The target is the signal recognition particle 19 kDa protein of Caldiarchaeum subterraneum. Its binding site combines arginine- and lysine-rich loops and helices with a patch of aromatic and other nonpolar side chains.

Target sequence: MIRREGLILWPVYFDSKSSRKQGRRVSRGLAVQRPSADDLAAACRRLGYEVEKNDAAYPRRWSRRTGYVVVKPRPKISKNMFLKMVAEELRKHGK

Starting 90-residue minibinder: HHHGEEVDDDGLSARRNRILDNFEDEASYFVVEAQKLVKKDPKKIESLLKELNDAYDRAVAAAGNDADVLEIQYKDFRDAIKELLAKAAQ

Here is the predicted structure of the unmutated complex.
Amino acid sequence: MIRREGLILWPVYFDSKSSRKQGRRVSRGLAVQRPSADDLAAACRRLGYEVEKNDAAYPRRWSRRTGYVVVKPRPKISKNMFLKMVAEELRKHGK
Amino acid sequence: HHHGEEVDDDGLSARRNRILDNFEDEASYFVVEAQKLVKKDPKKIESLLKELNDAYDRAVAAAGNDADVLEIQYKDFRDAIKELLAKAAQ
Repeated sequence: MIRREGLILWPVYFDSKSSRKQGRRVSRGLAVQRPSADDLAAACRRLGYEVEKNDAAYPRRWSRRTGYVVVKPRPKISKNMFLKMVAEELRKHGK
Repeated sequence: HHHGEEVDDDGLSARRNRILDNFEDEASYFVVEAQKLVKKDPKKIESLLKELNDAYDRAVAAAGNDADVLEIQYKDFRDAIKELLAKAAQ
């Protein structure tokens, strides 16, 4: 389902120490260590997006309160393609 | 036409992974919306998240590696999300 208010990104999507079952969405080769919501916000802002940070726990039971970001406007490419761009941006700046 | 790097270790699973990504997108939508609906009640949020995770786990277990079954389970999962949002609004 596509939401019009923005694209939701969780730090676990990019976490090299998390399995796909735990919430990772990018390949381990694109993932980074200990991504944070602040890292995501900075990366998405560098890509030219408006970003809102919010507190929450990711829905899996071992999740901590990592927060998430909402990216606006929604990217014109698929979410999975956008996640790869964000992952590359995270890696470029030392994560 | 083939998907390249998105093919997983089974060779049959690009569609399965796309469906699972849709499950994750629905779960993310639920968490964001439930937090708006359930004000200042962390135990209620935790309970709703447990129900969400149980529904997810049941759907994946029921489908195994069968993408056709997983797609059916995804439709049921969307209905479960609607029910959970109604509970959050109470």

All structures and binding outcomes here come from computational prediction, not measurement. Each design modifies the parent, the best binder so far, and substituted residues always belong to the binder.

Once Asp25 to Asn is in the sequence, predicted affinity is about unchanged. This helix 1 residue trades salt bridges with target Arg25 and Lys79 for a hydrogen bond to Arg25. Binder Asp8 gains a salt bridge with target Arg20, which may compensate.

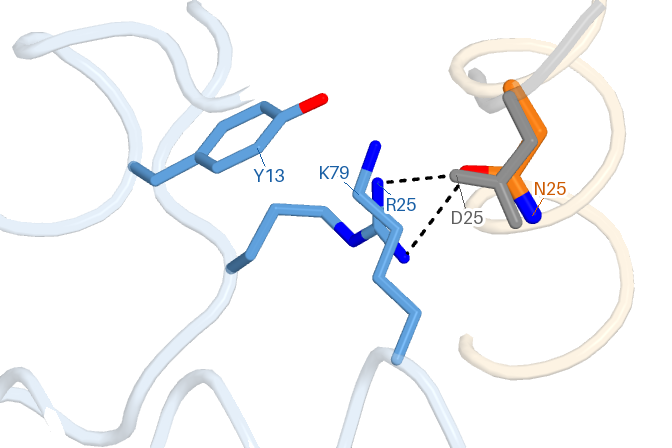
Asp25 to Asn near target Tyr13, Arg25 and Lys79, with the old side chain gray, the new one orange and target residues blue. Throughout, dashed lines are the polar contacts of just the one model drawn; some don't hold up in repeat predictions, and the text doesn't count them.

Relative to the parent, Ser28 to Tyr makes the predicted interaction far weaker. The serine, in helix 1, lies against target Ile8 and hydrogen-bonds to Trp10. With tyrosine, no reliable binding arrangement emerges, suggesting that the ring does not fit.

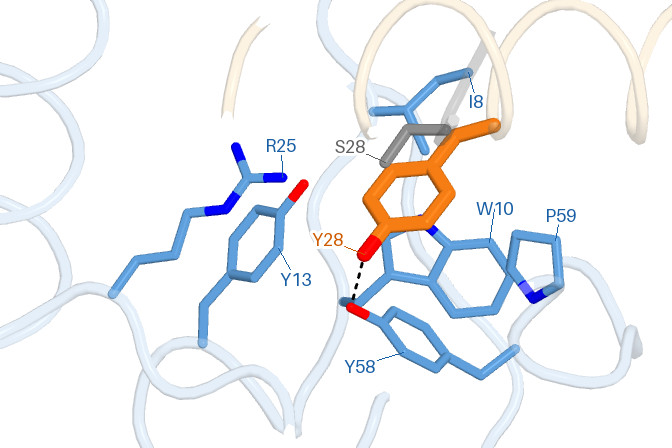
Ser28 to Tyr near target Ile8, Trp10, Tyr13 and Tyr58.

Once Glu26 to Lys and Tyr56 to Arg are introduced, the modelled interaction persists essentially unaltered. Position 26 loses its salt bridge with target Arg3, and position 56, in helix 2, now puts a like charge beside target Arg60. New salt bridges, including binder Glu24 with Arg60, may offset these costs.

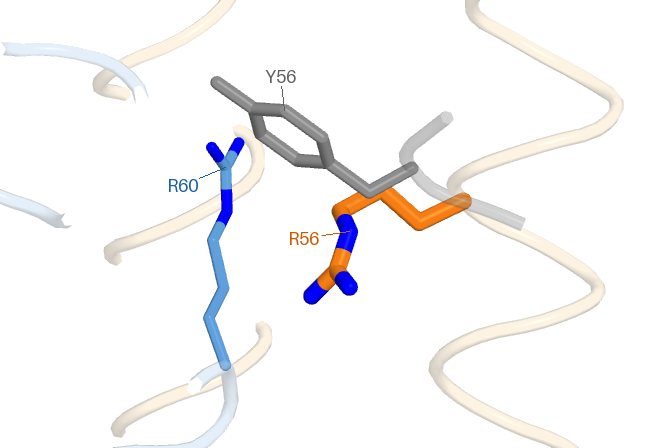
Tyr56 to Arg beside target Arg60.

With Glu24 changed to Ile, the binder is expected to bind more strongly. This helix 1 position gives up contact with target Tyr58 and settles against Tyr13, Gly23 and Trp62. Either the new packing or the removal of a carboxylate from an aromatic surface could explain the gain. This design becomes the parent.

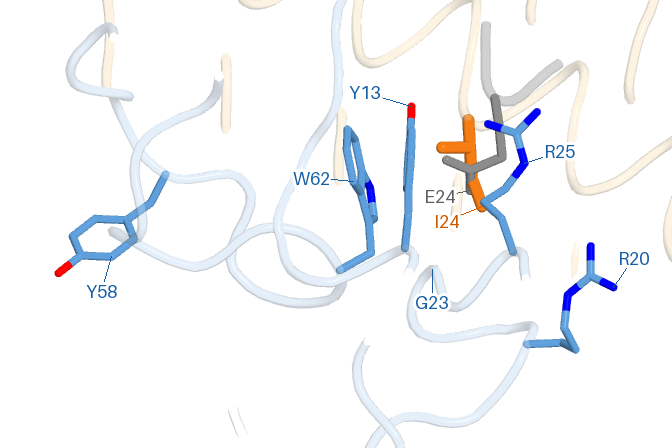
Glu24 to Ile among target Tyr13, Gly23, Tyr58 and Trp62.

Relative to that parent, Asp10 to Thr with Asp25 to Gly gives a far poorer predicted binder. In the parent, loop residue Asp10 pairs with target Arg24 and Arg28, and Asp25 with Arg25 and Lys79. Neither replacement keeps a stable contact. Lost charge pairing probably matters, and glycine may also loosen the helix, but the effects cannot be separated.

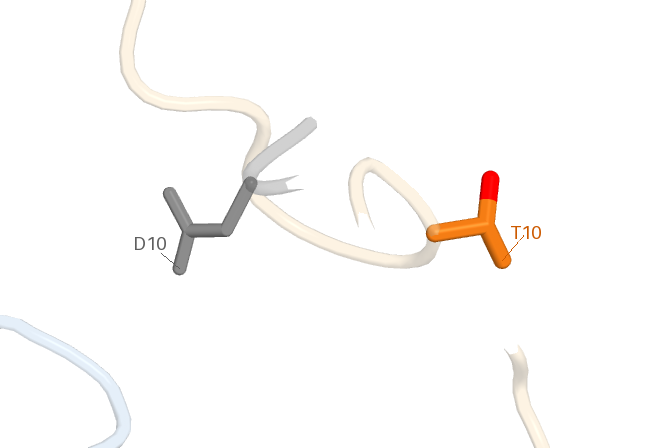
Asp10 to Thr, with the old binder laid onto the new pose and no target residue close enough to draw.

Once Ile24 to Met and Ser28 to Pro are in the sequence, computed affinity is far lower. The binder can no longer be placed on the target with confidence. Proline cannot reproduce the serine's hydrogen bond to target Trp10 and tends to disrupt helices, though methionine may also contribute.

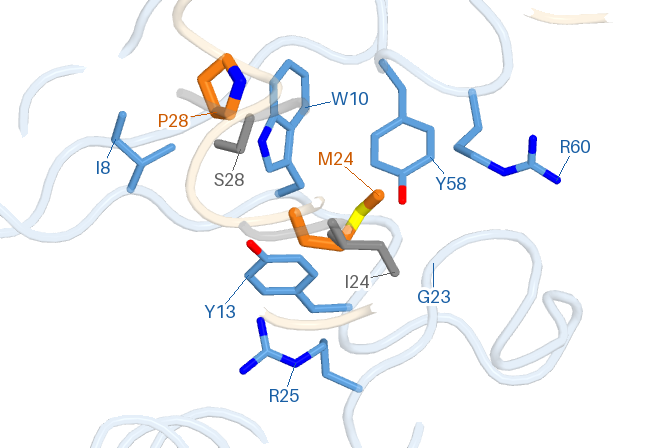
Ile24 to Met and Ser28 to Pro near target Trp10, Tyr13, Gly23 and Tyr58.

Against the parent, Asp76 to Asn makes the predicted interaction neither stronger nor weaker. Neither side chain at this helix 3 position makes lasting contact with the target, which likely explains the tolerance.

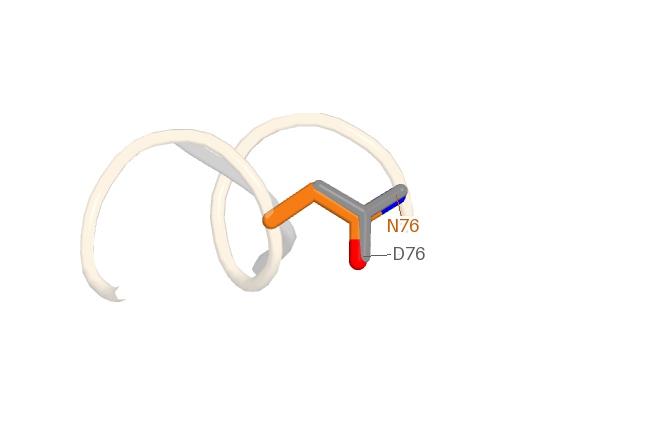
Asp76 to Asn, with no target residue close enough to draw.

Once Asn17 to His is introduced, the modelled interaction weakens. This helix 1 position still touches and hydrogen-bonds to target Arg20, but binder Asp21 loses its salbridge to that arginine, as does binder Asp9 with target Arg28. The ring may disturb the surrounding charge pairing.

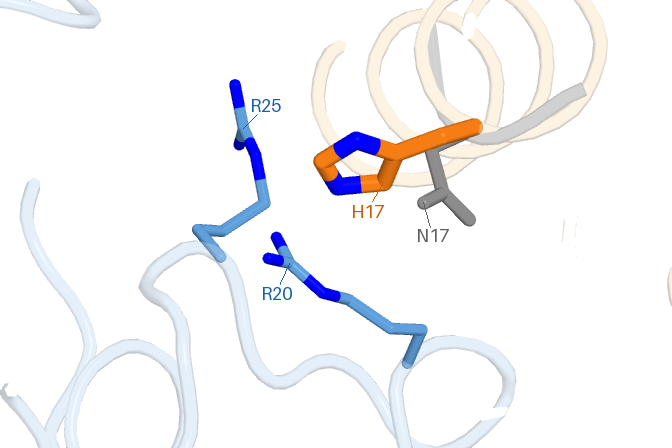
Asn17 to His near target Arg20 and Arg25.

With Ile24 changed to Gln, the binder is expected to bind about as strongly. Glutamine keeps contact with target Gly23 and exchanges packing against Tyr13 and Trp62 for a hydrogen bond to the Arg20 backbone. Since a neutral polar residue serves equally, the earlier gain may owe more to removing charge than to adding hydrophobicity. The parent keeps Ile24.

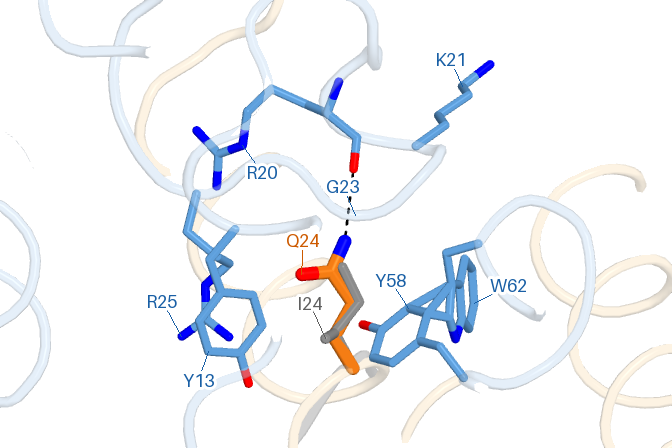
Ile24 to Gln near target Tyr13, Arg20, Gly23 and Trp62.

Relative to the parent, Asp21 to Tyr with Ser28 to Leu yields a much poorer predicted binder. Position 21, in helix 1, loses salt bridges with target Arg20 and Arg25. Leucine rests against target Trp10, Tyr58 and Pro59 without the serine's hydrogen bond, and the binder shifts. The added nonpolar contact apparently fails to repay the polar losses.

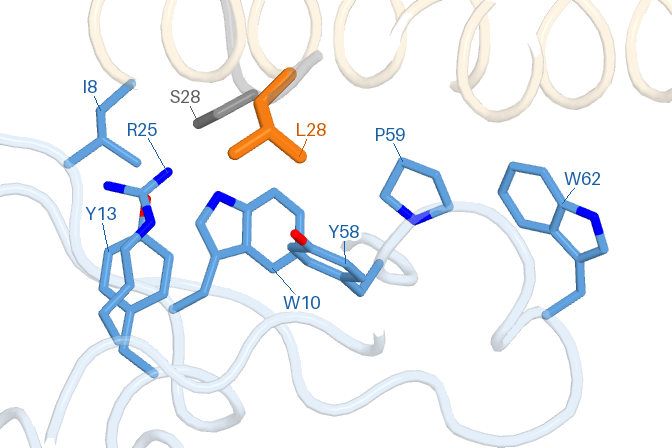
Ser28 to Leu near target Trp10, Tyr58 and Pro59.

Once Ile24 to Tyr and Ser28 to Glu are in the sequence, predicted affinity is higher. The binder repositions, and Tyr24 hydrogen-bonds to the backbone of target Arg20 and Lys21. Glu28 leaves target Trp10, hydrogen-bonds to Tyr13 and Tyr58, and forms salt bridges with Arg25 and Lys79. Hydroxyls and cations suit a carboxylate, although either substitution could supply the gain. Both pass into the new parent.

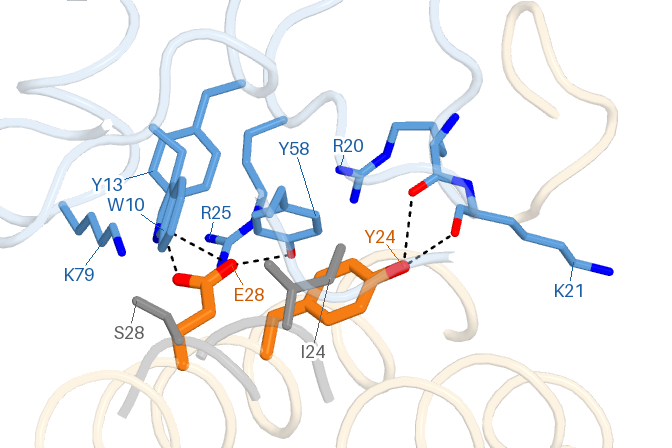
Ile24 to Tyr and Ser28 to Glu among target Tyr13, Arg20, Lys21, Arg25, Tyr58 and Lys79.

Compared with this parent, Glu28 to Gly makes the computed interaction far weaker. The glutamate's polar network disappears, glycine only grazes target Trp10, and the binder moves. This points to Glu28 as an anchor.

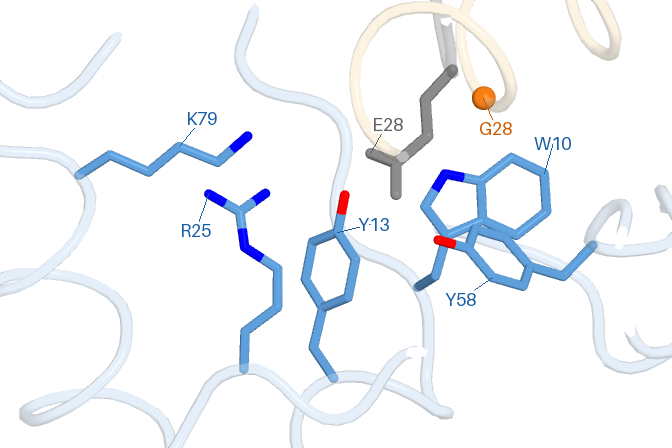
Glu28 to Gly near target Trp10, Tyr13, Arg25, Tyr58 and Lys79.

Once Asp10 to Glu and Phe77 to Met are introduced, the predicted interaction weakens. Glu10 preserves the aspartate's contacts, whereas Met77, in helix 3, keeps target Pro59 but loses Tyr58. Lost aromatic packing is a plausible cause, though it is not tested alone.

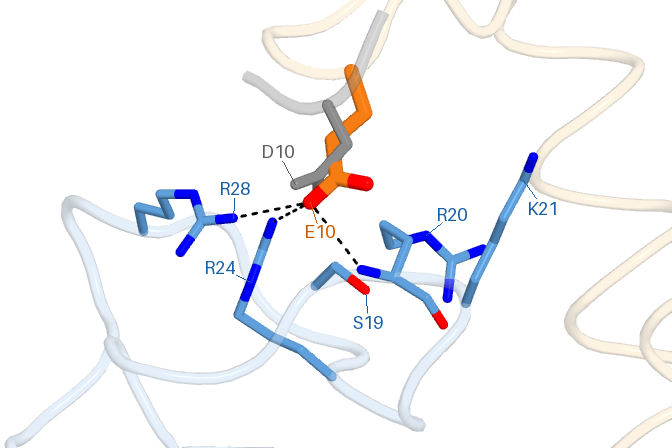
Asp10 to Glu near target Ser19, Arg20, Arg24 and Arg28.

With Tyr29 changed to Met, the binder is expected to bind about as strongly. The tyrosine, in helix 1, leans on target Arg3 and Arg4, while methionine finds no consistent partner. That packing appears dispensable, and the parent stays as it is.

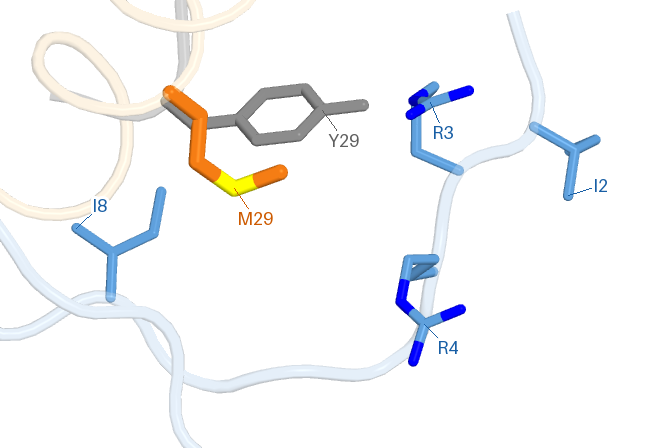
Tyr29 to Met near target Ile2, Arg3, Arg4 and Ile8.

Relative to the parent, Glu28 to Asp makes a far poorer predicted binder. Aspartate holds target Tyr13 but loses Tyr58, Arg25 and Lys79, and binder Asp25 also parts from Lys79. Because the charge is the same, the glutamate's extra reach seems decisive.

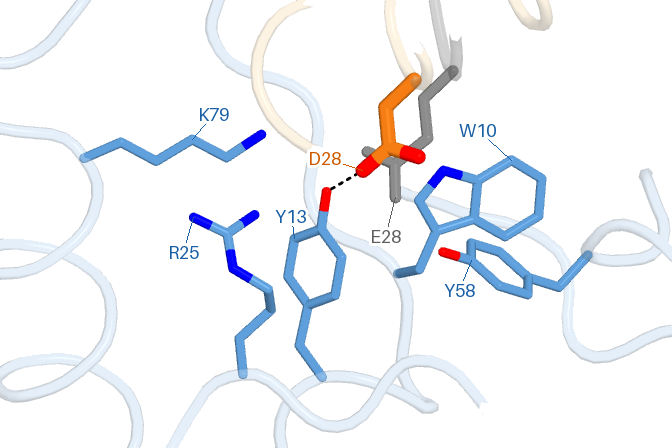
Glu28 to Asp near target Tyr13, Arg25, Tyr58 and Lys79.

Once Asp21 to His and Tyr24 to Gln are in the sequence, predicted affinity is higher. His21 stays against target Arg25 but forfeits the salt bridges to it and Arg20. Gln24 hydrogen-bonds to target Tyr58 and the Gly23 backbone instead of the Arg20 and Lys21 backbone. Binder Asp9 now pairs with target Arg20, and binder Leu20 meets Arg20 and Lys21. These gains may outweigh the losses, but neither substitution can be credited alone. Both are kept.

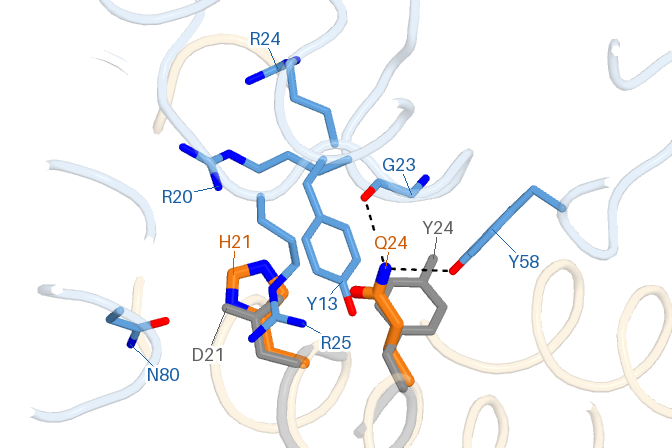
Asp21 to His and Tyr24 to Gln near target Arg20, Gly23, Arg25 and Tyr58.

This last design is the best overall and is predicted to bind far better than the start, from which it differs by Asp21 to His, Glu24 to Gln and Ser28 to Glu. Its interface is modelled with confidence.

Final sequence: HHHGEEVDDDGLSARRNRILHNFQDEAEYFVVEAQKLVKKDPKKIESLLKELNDAYDRAVAAAGNDADVLEIQYKDFRDAIKELLAKAAQ

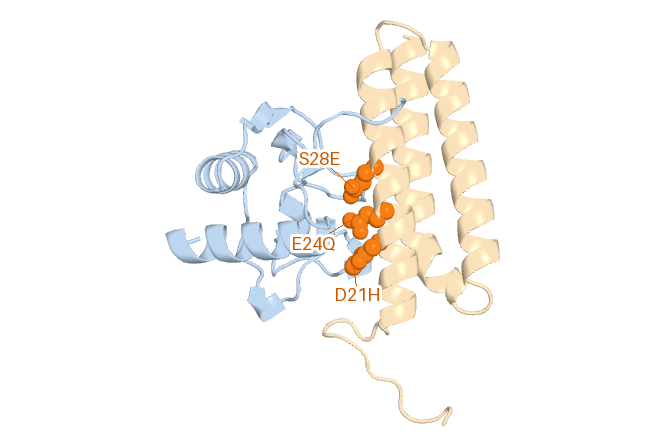
The final complex, with the target pale blue, the binder pale orange and side chains that differ from the start as orange spheres.

The predictions favor a binder whose first helix presents glutamate at position 28. In the final complex it hydrogen-bonds to target Tyr13 and Tyr58 and touches Trp10, while binder Asp25 supplies the salt bridges to target Arg25 and Lys79. Position 24 does well with an uncharged residue that packs or hydrogen-bonds, best of all glutamine alongside His21. An acidic binder loop, Asp8 to Asp10, complements target Arg20, Arg24 and Arg28, and binder Phe77 covers target Tyr58 and Pro59.

Binder positions 26, 29, 56 and 76 tolerate the changes tried. The predictions disfavor histidine at 17 and glycine, aspartate or tyrosine at 28. On the less direct evidence of paired substitutions, they also disfavor proline or leucine at 28, removing the acids at 10 and 25 together, and giving up the ring at 77.